User: I have a nanobody designed against a tail assembly chaperone from Streptomyces. How does it sit on the target?

Starting nanobody: QLQLVESGGGLVQAGGSMRLSCAASGSKSTHLMGWHRQAPGKQRELVAAILLIVTNYDDSVKGRFTISRDNTKNTVYLQMNSLKVEDTAVYYCARLDFLTNEPDYWGQGTQVTVSS

Target: MAILDFKALLAEAEKAPALELKGLKGETIKLRRFENLPGADFKSVLKYIDIIQSEKVSEEGKIDAMDKCLVAAADKKDGLRDALDKLPMSARNQVFTAWMEEGEAGNS

Predicted starting complex, target first:
Amino acid sequence: MAILDFKALLAEAEKAPALELKGLKGETIKLRRFENLPGADFKSVLKYIDIIQSEKVSEEGKIDAMDKCLVAAADKKDGLRDALDKLPMSARNQVFTAWMEEGEAGNS
Amino acid sequence: QLQLVESGGGLVQAGGSMRLSCAASGSKSTHLMGWHRQAPGKQRELVAAILLIVTNYDDSVKGRFTISRDNTKNTVYLQMNSLKVEDTAVYYCARLDFLTNEPDYWGQGTQVTVSS
């Protein structure tokens, strides 16, 4: 009989992030792949993805939703939130775009 | 550089089914992607869109068309069932800017002709 260890499953999910970020204080922040998100975080991402697609939401509101997707995906949520609060809209859009491309620059 | 190549179009009888494919190269297809169509004499219009697993459809195709993606093949699909003559159009794959919903990359298009 096999025993599934939730801690081991969580550790395996952390091995291959979609993207690594260097935070404003030089810390490494890892953004998880979509399939590796904890269930609560994935649910949050789906909610905000729905807002991003809405024609009724301003560009500012969509950037806010993108920030929340990134925070949901991050291993260091508070650090990322604080950094995003200090970045301009263009930089936040760039981070979200990079995450959606799933480590296109070879970080995965 | 992102390139989008559609395939799967052709001639089909009304009531039939057809699946369109959009192969992406140079970038991942995980962005906001859409299928658009342009009937003769009409403007190009969005038919279906997908971001991650969240989908949206024009009312005229809800329940008949399904947009999906296969990330391992970097491909987006449009499954079209219960086709009507009025679905006749050139179908285009596009990547949409998720802030403006405007296409920034287009495929070449594939003709779908539905005969009665």

Reply: It lies on a mostly helical surface. In the binder's CDR2, L51, L52, I53 and V54 cover target F34, L46, I49, Q53 and M100. In CDR3, F98 meets target I52, M66, F96 and T97, while L99 and N101 hydrogen-bond to target K62. In CDR1, L32 rests on target Q53. Numbering is sequential along each chain. All structures and outcomes here are computed predictions, and real binding may differ.

User: With that as the parent sequence, what about H to Y at position 31 plus L to S at position 52?

Reply: Binder H31 grazes target E101, and L52 lies against target F34, L46 and I49. This candidate scores below the parent sequence. It has no reliable pose, and the pair alone cannot show which replacement is responsible.

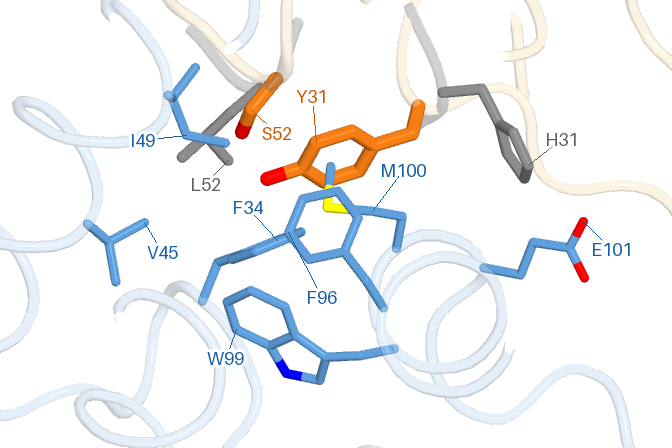
H to Y at position 31 and L to S at position 52, overlaid on the parent pose near target F34, I49 and E101, with old side chains gray, new ones orange and target residues blue. These views use one predicted model apiece and draw its polar contacts as dashes; the text counts only contacts that most of the models share.

User: And L to S at position 52 alone?

Reply: That removes the same leucine from target F34, L46 and I49, and the predicted effect is negative. The pose is uncertain, but small, polar serine probably covers this hydrophobic patch poorly.

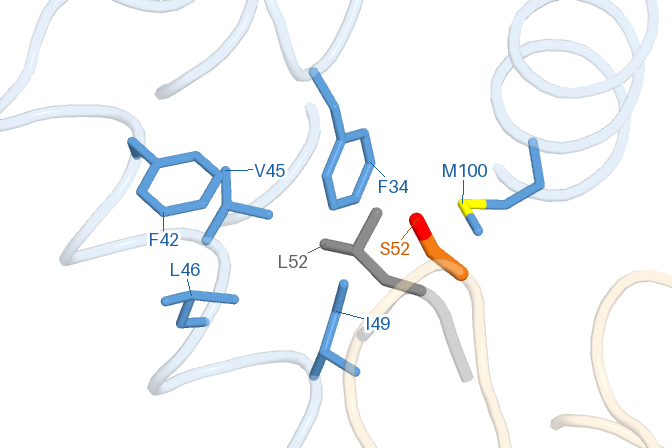
L to S at position 52, near target F34, L46 and I49.

User: What does A to N at position 49 do?

Reply: Binder A49, in CDR2, only brushes target Q53. The replacement is expected to hurt. No dependable pose emerges, so it is only a guess that asparagine lacks room.

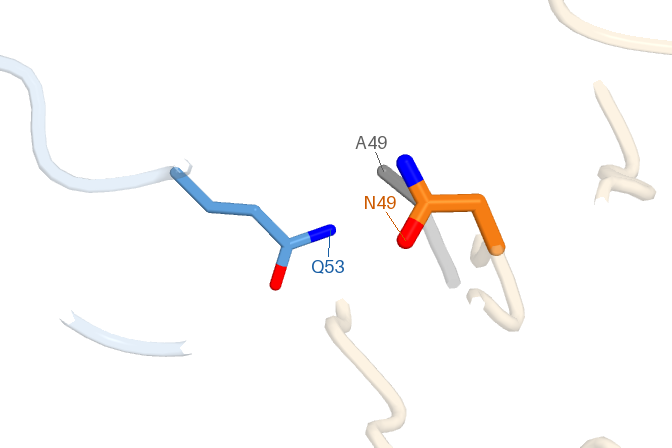
A to N at position 49, beside target Q53.

User: How about T to F at position 30?

Reply: Binder T30, in CDR1, makes faint contact with target M100. The candidate scores about level with the parent sequence, which stays. Phenylalanine merely skims target E104, so the ring apparently adds little packing.

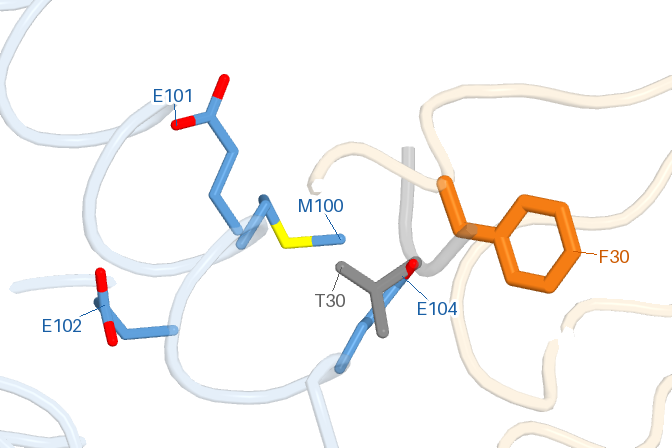
T to F at position 30, near target M100, E101 and E104.

User: And K to V at position 28?

Reply: Binder K28, also in CDR1, just reaches target E101. The predicted effect is positive. Valine itself only grazes target E104, but binder T30 now rests on target M100, binder H31 hydrogen-bonds to target E104, and the binder's framework L46 meets target E55. The benefit may therefore be indirect, through how the loop and binder settle. V28 joins the parent sequence.

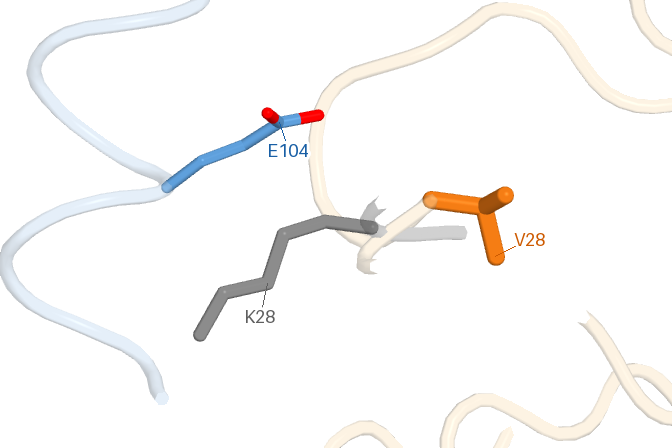
K to V at position 28, near target E104, with the old binder overlaid on the new pose.

User: What happens with L to F at position 99?

Reply: Binder L99, in CDR3, now lies against target I63 and M66, with its backbone bonded to target K62. This candidate scores far below the parent sequence and cannot be placed reliably. Both side chains are hydrophobic, so the ring's bulk or shape is the likely problem.

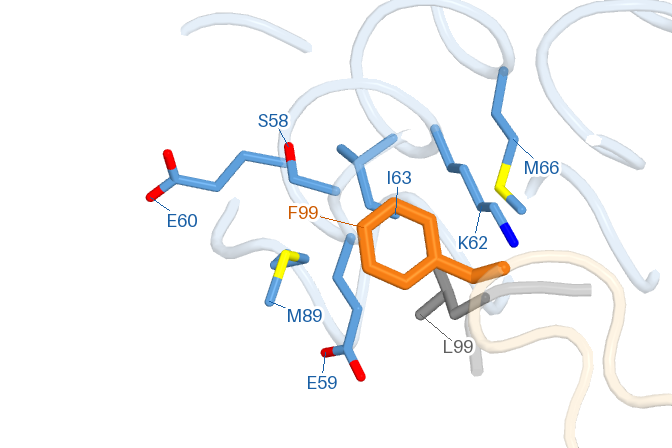
L to F at position 99, overlaid on the parent pose near target K62, I63 and M66.

User: What about T to Y at position 30 with N to R at position 101?

Reply: Binder T30 contacts target M100 and E104, hydrogen-bonding to E104 and the M100 backbone. Binder N101 bonds to target K62. Together the replacements are expected to hurt. The pose is unresolved, and this pair does not separate their effects.

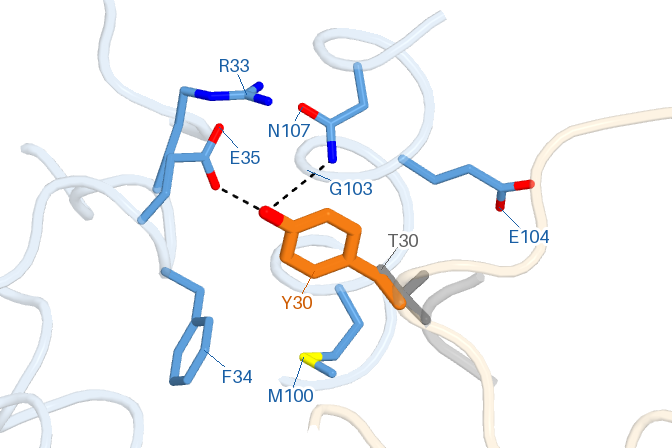
T to Y at position 30, near target E35, M100 and E104.

User: And I to V at position 53?

Reply: Binder I53, in CDR2, leans on target L46. The predicted effect is neutral. Valine keeps that contact, suggesting that isoleucine's extra carbon matters little. The parent sequence retains I53.

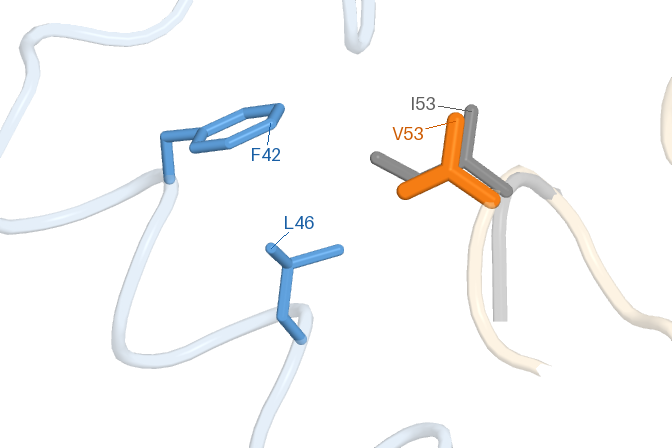
I to V at position 53, beside target F42 and L46.

User: How does L to Q at position 32 fare with L to V at position 99?

Reply: Binder L32 rests on target Q53, while L99 meets target I63 and M66 and bonds to K62. The predicted effect is strongly negative. There is no trustworthy pose, though a more polar residue at 32 and a shorter one at 99 could each weaken packing.

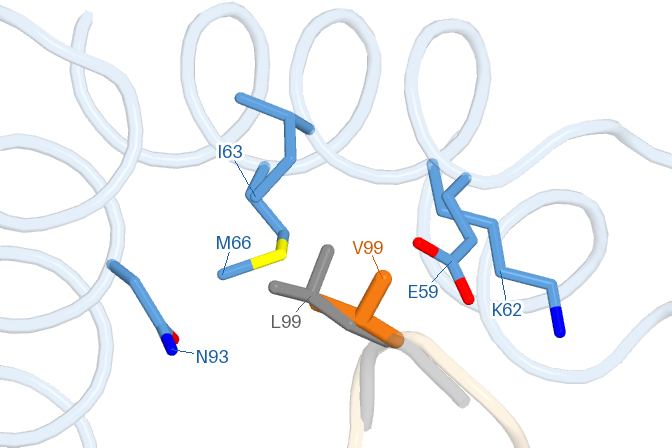
L to V at position 99, near target E59, I63 and M66.

User: What about L to F at position 52?

Reply: Binder L52 currently sits against target F34, I49 and M100. The candidate scores below the parent sequence. Phenylalanine reaches target F34, F42, L46 and I49 but leaves M100, and binder T30 loses its hydrogen bond to target E104. Since serine also scores lower, this patch seems to favor a hydrophobic residue of leucine's size.

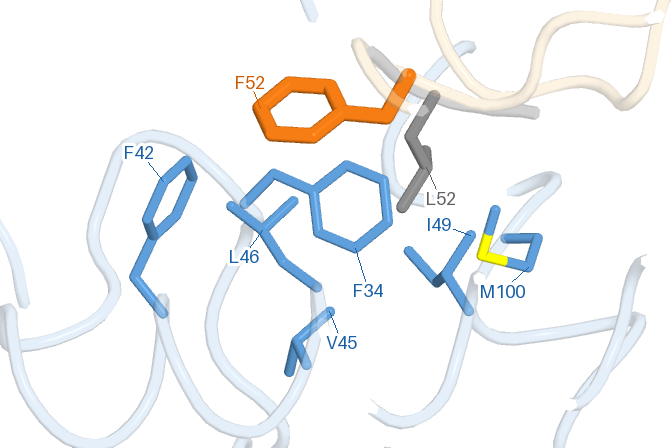
L to F at position 52, among target F34, F42, L46 and I49.

User: And T to Y at position 30 by itself?

Reply: Binder T30 packs against and bonds to target M100 and E104. Essentially no change is expected. Tyrosine bonds to target E35 and lies along M100, G103 and E104, perhaps an even trade for threonine's hydrogen bonds. This points to R101 as the liability in the earlier pair. The parent sequence keeps T30.

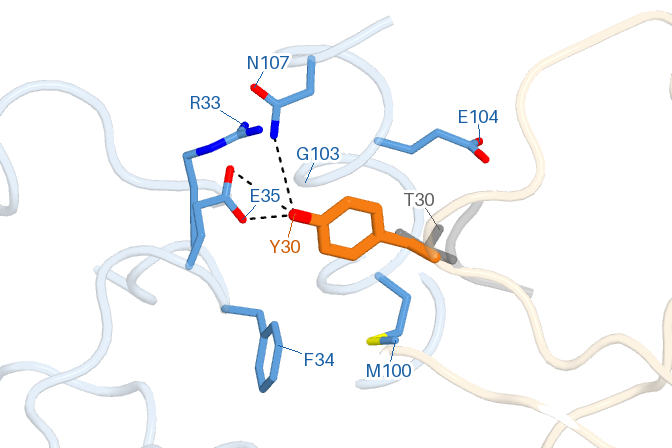
T to Y at position 30, near target E35, M100, G103 and E104.

User: What does S to I at position 29 do?

Reply: Binder S29, in CDR1, has only glancing contact with target E104. The replacement is expected to hurt. With the pose uncertain, contacts do not explain this, though a bulky, branched residue may restrict the loop.

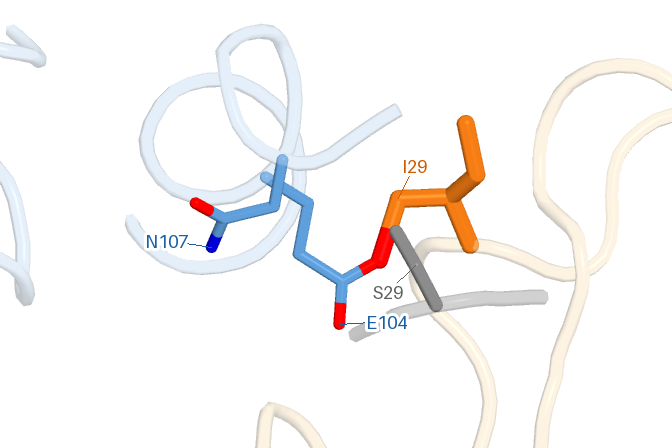
S to I at position 29, near target E104 and N107.

User: How about F to W at position 98?

Reply: In this parent sequence, binder F98 rests on target F96 and M100. The candidate scores above it. Tryptophan spans target I52, M66, F96, T97 and M100, and its backbone takes over the bond to target K62 from binder L99. The larger ring probably fills this mostly hydrophobic surface more fully. W98 is carried forward.

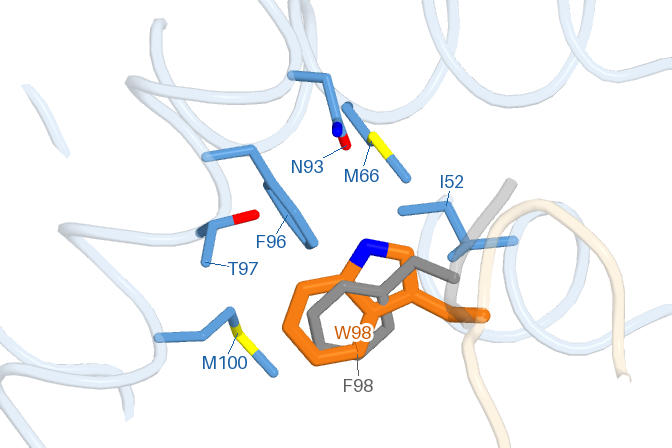
F to W at position 98, among target I52, M66, F96, T97 and M100.

User: What about T to Y at position 30 with N to D at position 101?

Reply: Binder T30 touches target M100 and bonds to its backbone. Binder N101 lies against target E55 and hydrogen-bonds to target K62 and the Q53 backbone. The pair is expected to hurt greatly, and gives no reliable pose. Aspartate is the likelier cause, since tyrosine alone is neutral in the previous parent sequence. Its side chain cannot donate a hydrogen bond and may repel target E55, but it is not assessed alone.

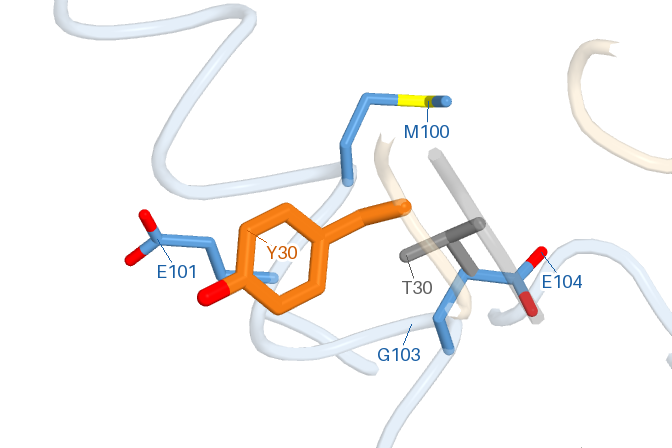
T to Y at position 30, near target M100, G103 and E104.

User: And N to R at position 101 alone?

Reply: Binder N101 links target Q53, E55 and K62. This candidate scores far below the parent sequence. Arginine keeps the Q53 bond and forms a salt bridge with E55, and binder V54 gains a backbone bond to Q53. However, binder positions 98 and 101 both lose their bonds to target K62. A long, positive side chain may displace that lysine, at a cost the salt bridge does not repay.

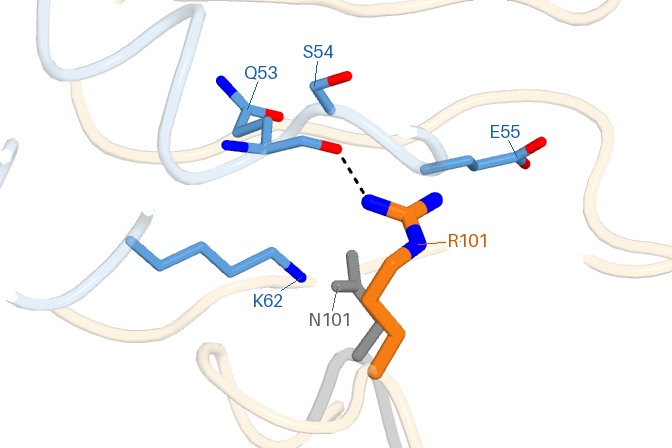
N to R at position 101, near target Q53, E55 and K62.

User: What if L to V at position 99 accompanies N to R at position 101?

Reply: Binder L99 now contacts target E59, I63 and M66, while N101 holds target Q53, E55 and K62. The predicted effect is strongly negative, with no dependable pose. Arginine alone could account for a drop this large, so valine's share is unclear.

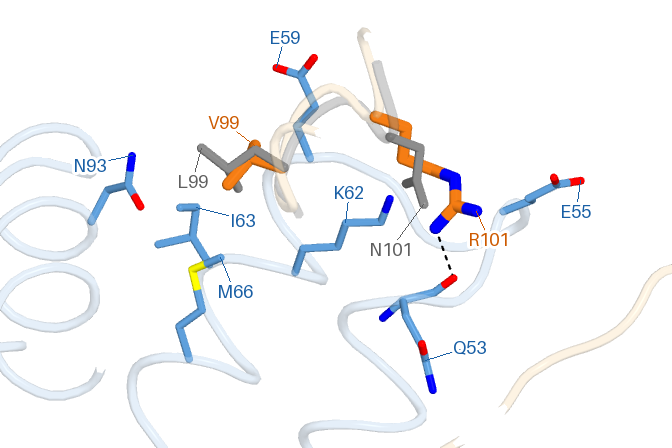
L to V at position 99 and N to R at position 101, near target E55, K62, I63 and M66.

User: Then what about L to V at position 99 alone?

Reply: The leucine lies against target E59, I63 and M66, and shortening it is expected to hurt. Valine keeps E59 and M66 but loses I63. New hydrogen bonds from binder S27 to target E104 and from the binder V54 backbone to target Q53 apparently do not compensate. With phenylalanine also disfavored, leucine's reach and shape both seem to matter.

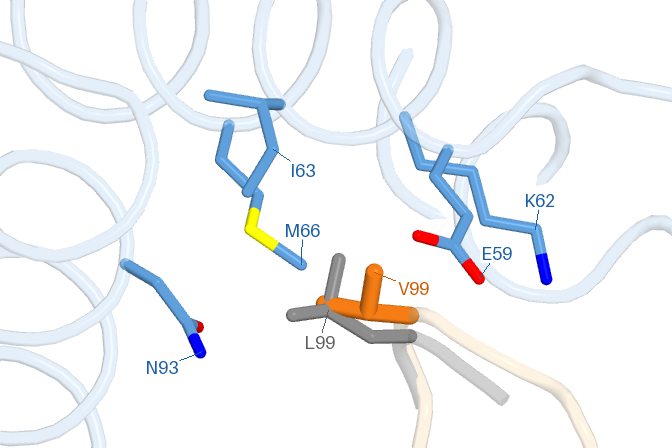
L to V at position 99, beside target E59, I63 and M66.

User: How about S to G at position 29 with T to H at position 30?

Reply: Binder S29 now bonds to target N107, and T30 touches target M100 and bonds to its backbone. The candidate scores far above the parent sequence. Both new residues bond through their backbones to target E104. Histidine also keeps the M100 bond, adds one to target E35, and lies along target M100, G103 and E104, although binder L99 loses target M66. Glycine may let the loop bend closer while histidine combines ring packing with polar contacts, but neither can be credited alone. Both enter the parent sequence.

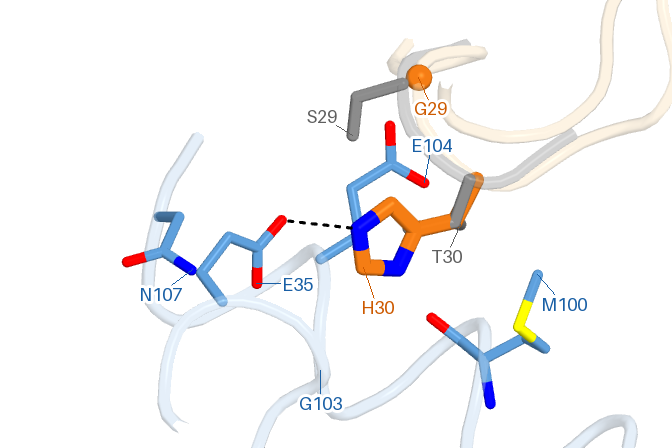
S to G at position 29 and T to H at position 30, near target E35, M100 and E104.

User: And L to V at position 51?

Reply: Binder L51, in CDR2, presses against target I49 and Q53. The predicted effect is strongly negative. Valine only skims those residues and target M100. Binder H30 loses its bond to target E35, L52 loses target I49, and W98 loses target T97, although W98 gains target I49 and L99 regains its bond to target K62. The shorter side chain probably shifts how the whole binder sits, and L51 stays.

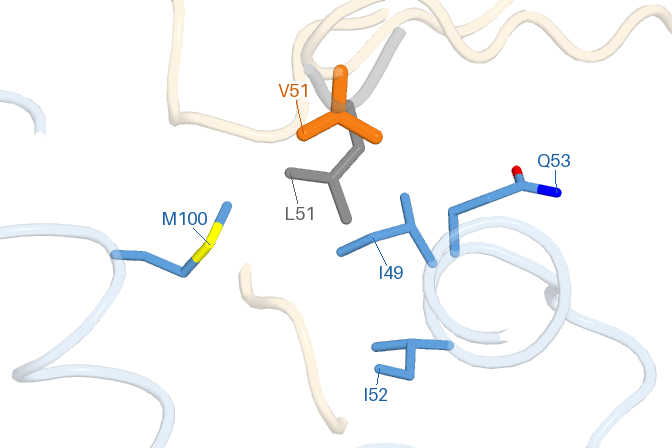
L to V at position 51, near target I49, Q53 and M100.

User: Which candidate ranks highest overall?

Reply: The one carrying V28, G29, H30 and W98, which scores far above the starting design and has a confidently predicted interface.

Its sequence: QLQLVESGGGLVQAGGSMRLSCAASGSVGHHLMGWHRQAPGKQRELVAAILLIVTNYDDSVKGRFTISRDNTKNTVYLQMNSLKVEDTAVYYCARLDWLTNEPDYWGQGTQVTVSS

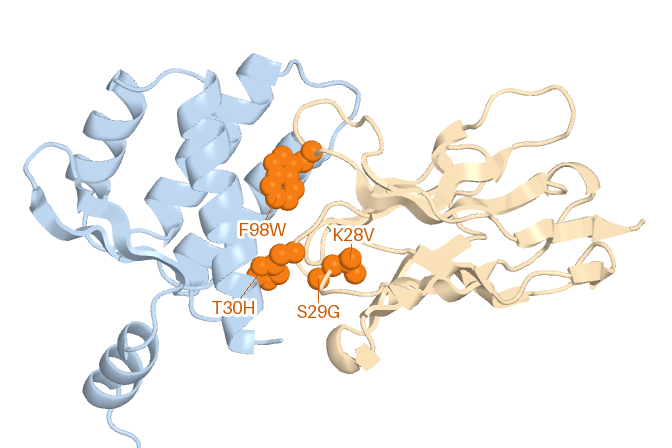
The whole final complex, with the target pale blue, the binder pale orange and side chains that differ from the start as orange spheres.

User: What does this target want from a binder?

Reply: The predictions favor closely fitted hydrophobic side chains bordered by hydrogen bonds. In CDR2, that means leucines at 51 and 52 over target F34, I49, Q53 and M100, while binder position 53 accepts isoleucine or valine. In CDR3, they favor tryptophan at 98 against target I52, M66 and F96, leucine at 99 reaching target I63, and a compact, neutral asparagine at 101 bonding to target Q53 and K62. In CDR1, they favor valine at 28 and glycine at 29 paired with histidine at 30, with the backbone engaging target E104 and the histidine reaching target E35.

They argue against shortening the binder's leucines at 51, 52 or 99, or placing phenylalanine at 52 or 99. Isoleucine at 29, asparagine at 49, and arginine or probably aspartate at 101 are also expected to hurt. An added contact or salt bridge seems worth little here if it disturbs the neighboring ones.